The surface covered by this antibody Fv is largely helical: a face that mixes small, hydrophobic and acidic residues, bordered by a short strand and the C-terminal tail. It belongs to a plasmid stabilization system family protein from the Rhizobium/Agrobacterium group. All structures and binding effects described here come from computer modelling, with none measured in the laboratory.

Target sequence: MTRPLIIHPDAAGELNDLYDYIAERSGSDRAWSYVSAVKSFLADLCAYPERGSLRSGAVDGLRIIGFRRRLSIAFVAREGDVLVLGFFYAGRNIDAALLDQRANPTEGP

Starting Fv: VH: QVQLVESGGNVVQPGRSLRLSCTASGFNIFHKFMHWVRQAPDKGLEWVAIINGFLGVTFYADSVKGRFTISRDNSKDTLYLQMNSLRAEDTAVYYCAKGLYKGGSVHYMGVWGQGTTVTVSS VL: DIQMTQSPSTLSASVGDRVTITCRASQSIFGSVAWYQQKPGKAPKLLIYKASTLQSGVPSRFSGSGSGTEFTLTISGLQPDDFATYYCQQAYWPATFGQGTKVEIK

Binder residues carry the prefix H: for the heavy chain or L: for the light chain, and target residues have none. Numbering is sequential along each chain. Each candidate is compared with the parent, the best design up to that point.

In the starting model, H:F33 lies over A12, G13 and N16, while H:H31 touches Y19. From CDR-H2, H:F54 meets Y19, W32 and V35, H:L55 meets A12 and L15, and H:F59 reaches I6, P9 and P109. CDR-H3 places H:Y101 along G13, E14 and D17, and H:V106 beside P9 and D10. In CDR-L3, L:Y92 rests against Q101, and L:W93 against H8, P9 and P109.

The first candidate, H:F33->W, is predicted to bind far worse. In the parent, this CDR-H1 phenyl ring covers A12, G13 and N16, where the small alanine and glycine let it approach the helix closely. With tryptophan, the model finds no reliable placement for the complex. The larger indole probably does not fit the space, and phenylalanine stays.

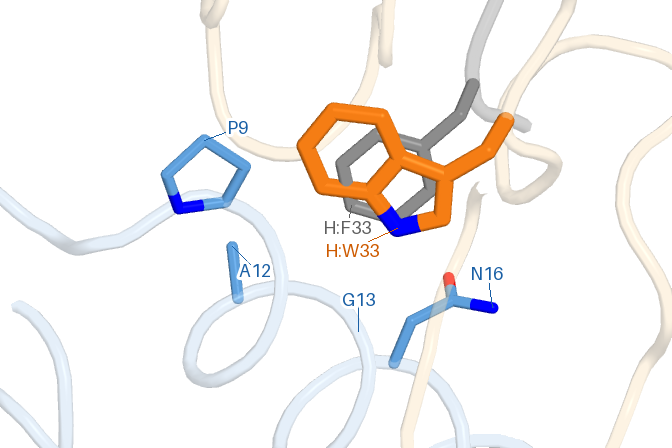
H:F33->W beside P9, A12, G13 and N16, with the old side chain in gray, the new one in orange and target residues in blue. The close-ups each come from a single predicted structure, whose polar contacts are dashed; the text counts only contacts that most of the models share.

With L:Y92->R, predicted binding is improved. Both tyrosine and arginine lie against Q101, so no new partner accounts for the gain. A long, flexible side chain with a positive tip may suit this polar edge near the target's acidic tail. The candidate becomes the parent.

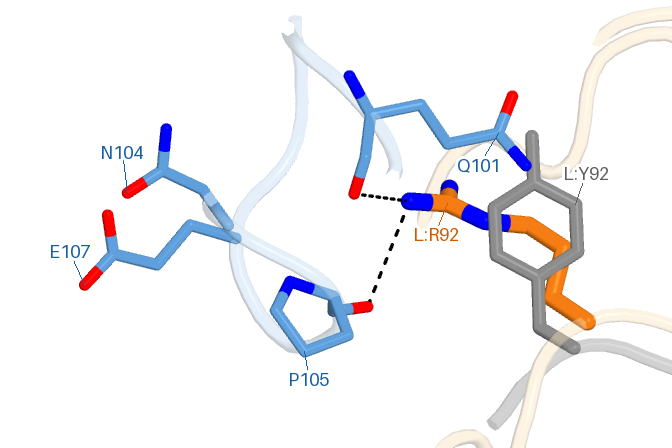
L:Y92->R with Q101, N104, P105 and E107 of the target.

H:Y101->S leaves predicted binding essentially unchanged. The tyrosine runs along G13, E14 and D17 and hydrogen-bonds to E14, whereas serine only grazes D20. Backbone hydrogen bonds to N16 and R102 disappear, but H:K102 gains a salt bridge to E24 and the H:G104 backbone bonds to D17. CDR-H3 appears to exchange one set of interactions for another of similar value. The parent is kept.

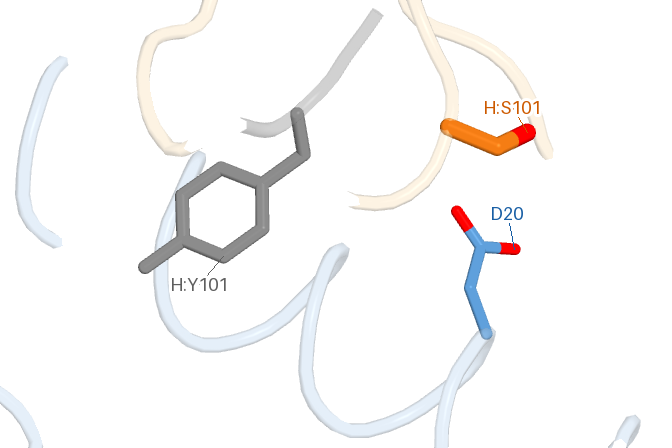
H:Y101->S near D20, with the old binder superimposed on the new pose.

The pair H:F59->L/H:S105->H is expected to reduce affinity sharply. In the parent, H:F59 leans on P9 and H:S105 makes only slight contact with D10; the candidate has no dependable binding mode. Leucine removes a flat face suited to proline, and histidine adds bulk to CDR-H3. Either could be responsible, and neither is retained.

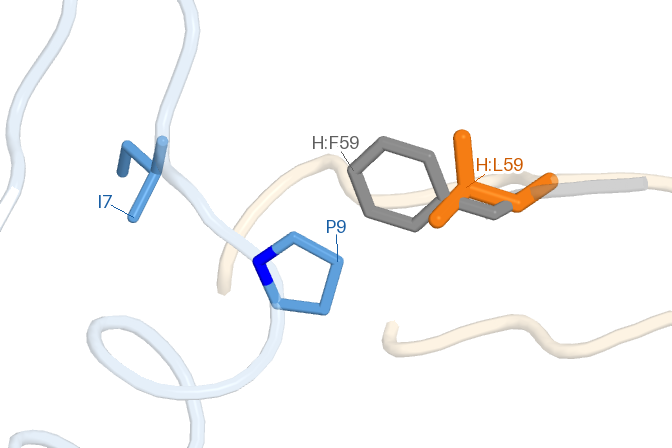
The H:F59->L substitution with I7 and P9.

The candidate H:G53->S/L:W93->F is predicted to bind better. Neither glycine nor serine at H:53 touches the target consistently, and phenylalanine at L:93 keeps the contact that tryptophan makes with P9. Serine might restrain CDR-H2, or the smaller ring might sit more comfortably against the proline, but the contacts do not tell us which. Both substitutions pass into the parent.

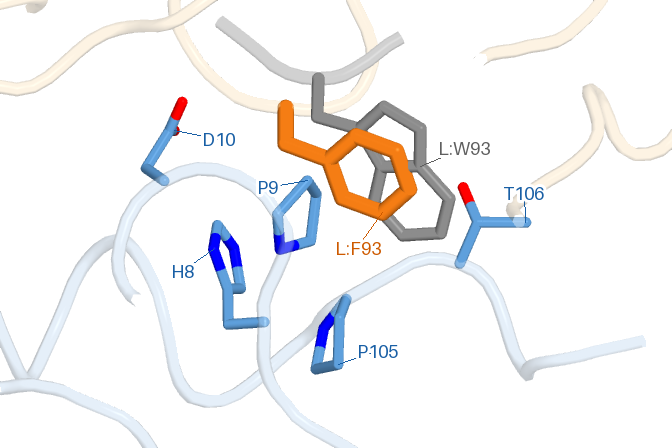
L:W93->F among H8, P9, D10, P105 and T106.

For L:F30->Y/L:R92->H, predicted binding is about the same. In CDR-L1, L:F30 lies against Q101, while its tyrosine replacement merely brushes A97. Meanwhile, histidine at L:92 makes fuller contact with Q101 than arginine does in this parent. The two shifts may offset each other, leaving Q101 covered by a different ring. The parent remains as it is.

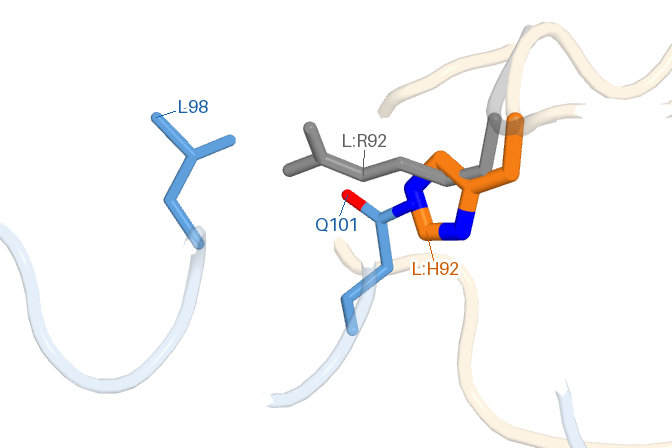
The L:R92->H substitution beside L98 and Q101.

L:R92->N greatly reduces predicted binding. Asparagine forms a hydrogen bond to Q101, which the parent's arginine touches only lightly, so the local contacts do not explain the loss. Asparagine is smaller than tyrosine, histidine or arginine, and size or reach may matter here. A hydrogen bond at an exposed edge can be worth little, since water offers the same interaction. Arginine is retained.

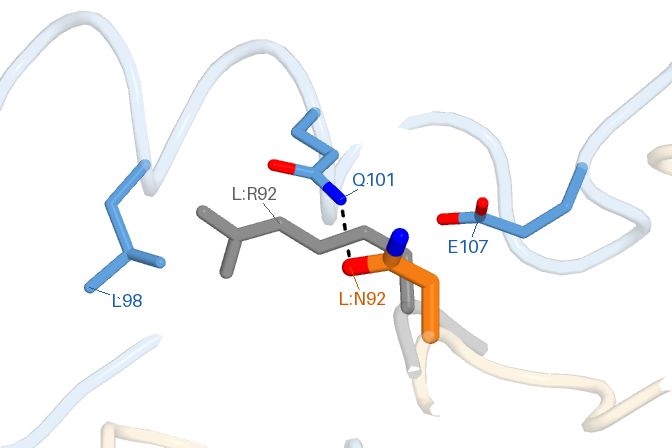
L:R92->N with L98, Q101 and E107.

H:N52->M/H:Y101->I is predicted to bind much worse. The parent's H:N52 sits at the fringe of N16, and H:Y101 covers G13, E14 and D17. Once both are replaced, the model cannot place the binder with confidence. Each substitution brings a nonpolar side chain close to polar target groups, a plausible cost, although their effects cannot be separated. The pair is discarded.

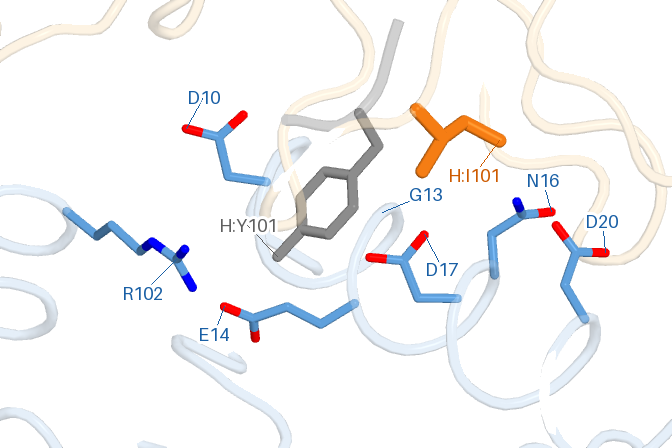
The H:Y101->I substitution with D10, G13, E14, N16, D17, D20 and R102.

Next, H:F33->Y/H:F54->Y is expected to reduce affinity severely. H:F33 normally covers A12, G13 and N16, and H:F54 occupies the hydrophobic patch of Y19, W32 and V35, with its backbone bonded to K39. The candidate yields no trustworthy complex. Each ring gains only a hydroxyl, but that group needs room and a partner if buried. This pair alone cannot show which site objects, and the parent stands.

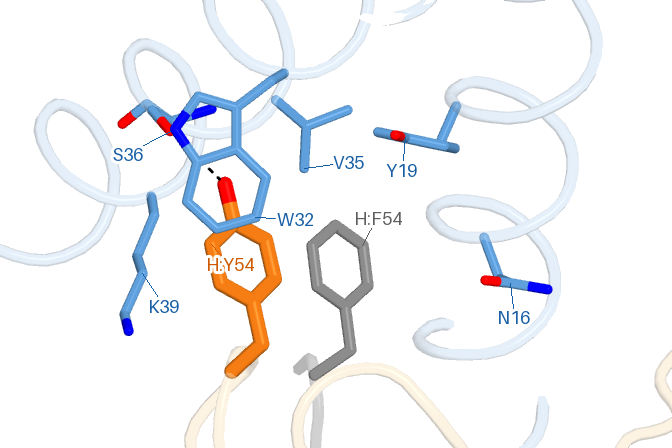
The H:F54->Y substitution among N16, Y19, W32, V35, S36 and K39.

With H:L55->R/L:Q27->L, predicted binding is strongly reduced. H:L55 nestles against A12, L15 and N16, whereas L:Q27 has no persistent target contact in the parent. No convincing arrangement emerges for the candidate. Arginine is the likelier cause, since it brings a charge into a largely nonpolar site near K39, but the light-chain substitution is not excluded. Neither is carried forward.

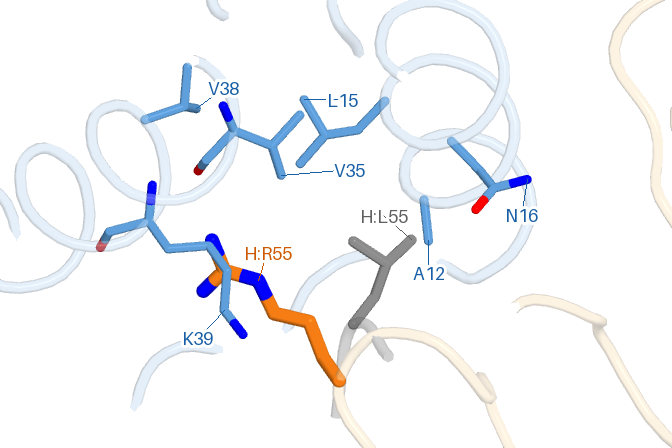
H:L55->R near A12, L15, N16, V35 and K39, with the candidate superimposed on the earlier design's pose.

The combination H:F54->M/H:G56->D is expected to enhance affinity. Methionine preserves the contacts with Y19, W32 and V35 and the backbone hydrogen bond to K39, and it also reaches N16. Aspartate forms a salt bridge with K39 from a position where glycine had no regular contact. A flexible hydrophobic side chain and a complementary charge both make chemical sense, though their separate contributions are unknown. This candidate becomes the parent.

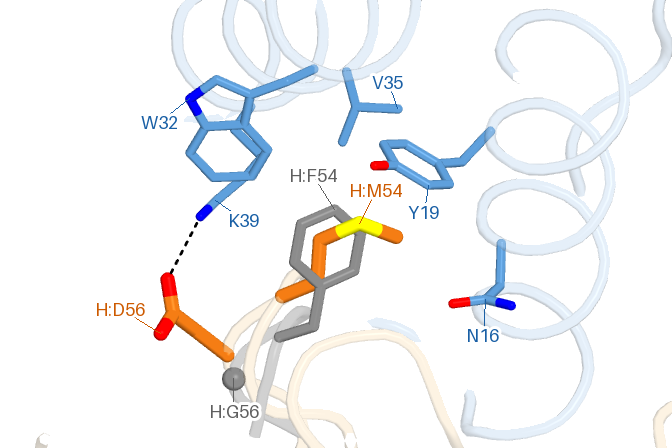
H:F54->M/H:G56->D with N16, Y19, W32, V35 and K39.

H:M54->Y is predicted to bind worse. Tyrosine still meets Y19, W32 and V35, and it adds hydrogen bonds to S36 and the W32 backbone. However, it lacks methionine's contact with N16, and H:N52 loses its hydrogen bond to that residue. Farther away, H:V57 gains contact with P9 while L:Q3 leaves P109. Accommodating the rigid ring and its hydroxyl may shift the binder at a cost that the new bonds do not repay. Methionine stays.

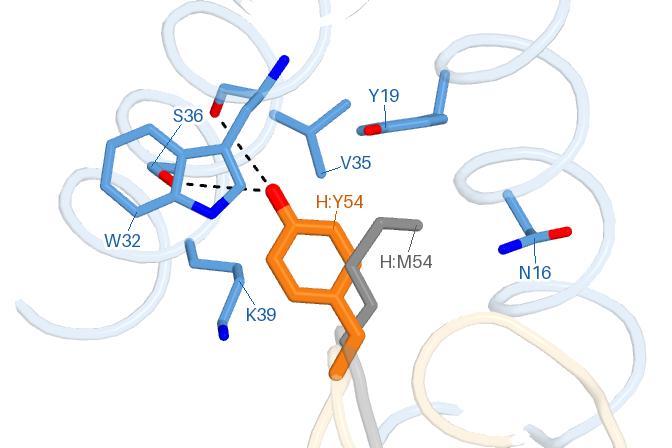
H:M54->Y with N16, Y19, W32, V35, S36 and K39.

When H:F33->Y is made alone, predicted binding is greatly reduced. The ring remains over A12 and G13 but trades N16 for P9, hydrogen-bonding to the proline's backbone. Although H:H31 gains a bond to D20 and H:L55 reaches K39, contacts are lost between H:L55 and N16, H:F59 and I6, and H:V106 and P9. As with tryptophan, the likely lesson is that a side chain larger than phenylalanine disturbs the surrounding fit. The substitution is dropped.

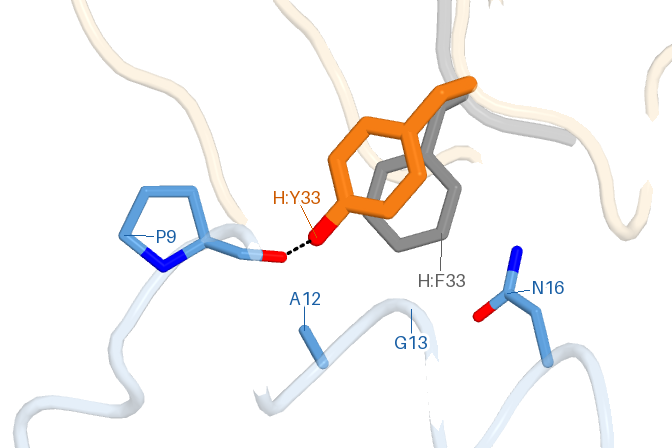
H:F33->Y with P9, A12, G13 and N16.

H:S105->G/L:F93->W is expected to reduce affinity. Glycine replaces serine's marginal contact with D10 by a backbone hydrogen bond to D17. The restored tryptophan touches H8 as well as P9 and bonds to D10 through its backbone, while H:H107 gains hydrogen bonds to D10 and the P9 backbone. Yet H:L55, H:F59 and H:V106 lose the same contacts as in the previous candidate. Those packing contacts may be worth more than the added polar ones, though neither substitution can be singled out. The parent is unaltered.

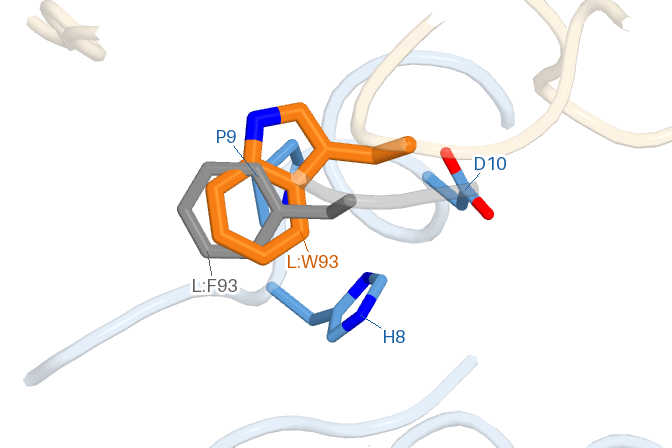
The L:F93->W substitution beside H8, P9 and D10.

Predicted binding is reduced by H:Y101->T. Threonine gives up the tyrosine's contacts with G13, E14 and D17 and rests against D20. As with serine, H:K102 pairs with E24 and H:G104 loses its bond to R102, but here the salt bridge between H:K32 and D20 also disappears. That loss might explain why threonine fares less well, although the two substitutions were made in different parents. Tyrosine is kept.

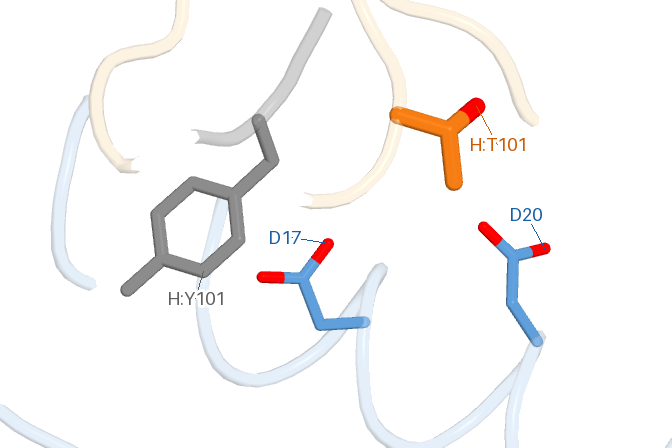
H:Y101->T near D17 and D20, with the old binder superimposed on the new pose.

The candidate H:L55->G is predicted to bind far worse. It removes the side chain that fills the space beside A12, L15 and N16, and the modelled complex becomes unreliable. Glycine probably leaves a cavity and may also loosen CDR-H2. Together with the earlier arginine-containing candidate, this points to a need for nonpolar bulk, and leucine is retained.

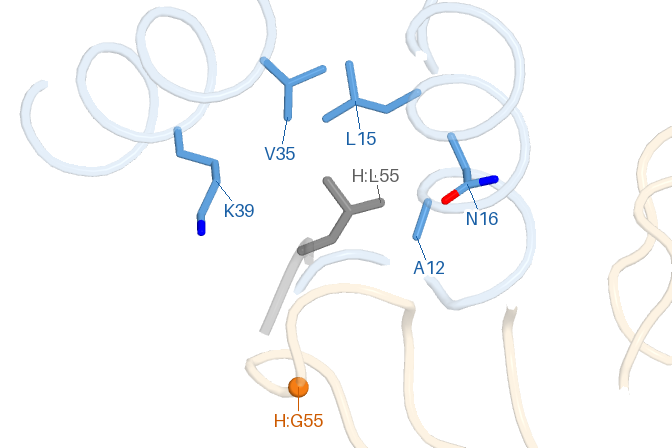
H:L55->G near A12, L15, N16, V35 and K39, with the candidate superimposed on the earlier design's pose.

For H:F33->G/L:F93->V, a large drop in affinity is expected. The parent's H:F33 covers A12, G13 and N16, and L:F93 lies against P9. Without these rings, no credible binding geometry is found. Glycine has no side chain to cover the helix and valine offers the proline less surface, so either or both may contribute. The pair is not adopted.

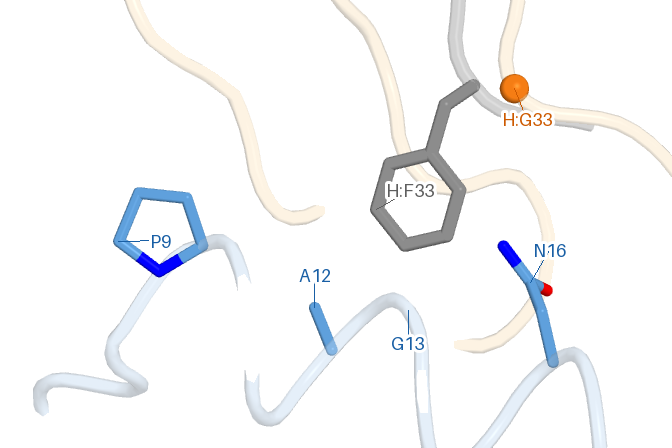
The H:F33->G substitution with P9, A12, G13 and N16.

The best design overall is therefore the standing parent, which carries H:G53->S/H:F54->M/H:G56->D/L:Y92->R/L:W93->F. It is predicted to bind far better than the starting Fv, and its interface is modelled with confidence. In this model, L:R92 hydrogen-bonds to Q101, H:F30 touches W32, and the light chain's N-terminus and L:Q27 engage the target's tail between T106 and P109.

Final Fv: VH: QVQLVESGGNVVQPGRSLRLSCTASGFNIFHKFMHWVRQAPDKGLEWVAIINSMLDVTFYADSVKGRFTISRDNSKDTLYLQMNSLRAEDTAVYYCAKGLYKGGSVHYMGVWGQGTTVTVSS VL: DIQMTQSPSTLSASVGDRVTITCRASQSIFGSVAWYQQKPGKAPKLLIYKASTLQSGVPSRFSGSGSGTEFTLTISGLQPDDFATYYCQQARFPATFGQGTKVEIK

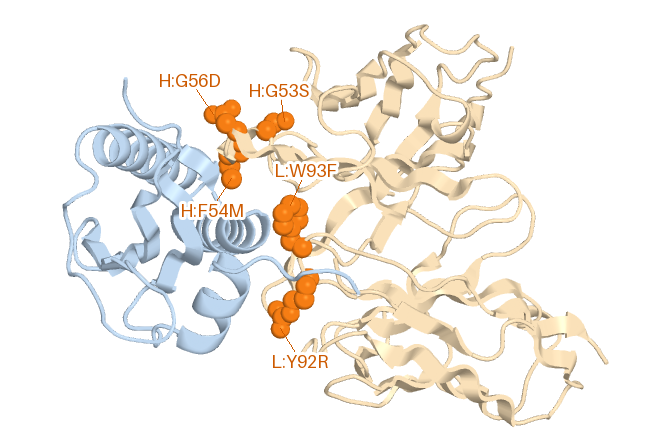
The whole final complex, with the target in pale blue, the binder in pale orange and side chains that differ from the start as orange spheres.

Against this target, the predictions favor closely fitted nonpolar side chains at the center of the interface: phenylalanine at H:33 over A12, G13 and N16, and leucine at H:55 beside L15. They favor methionine at H:54 for the patch of Y19, W32 and V35, together with aspartate at H:56 opposite K39. Around P9, the favored design has phenylalanines at H:59 and L:93, although neither position was tested alone. At the polar margins, arginine suits L:92 beside Q101, and tyrosine suits H:101 along E14 and D17, with serine a tolerated alternative.

The predictions argue against enlarging H:33, removing the H:55 side chain, and placing tyrosine at H:54, threonine at H:101 or asparagine at L:92. Several candidates gain hydrogen bonds and are still predicted to bind worse, so the models favor adding polar interactions only where the central packing stays intact.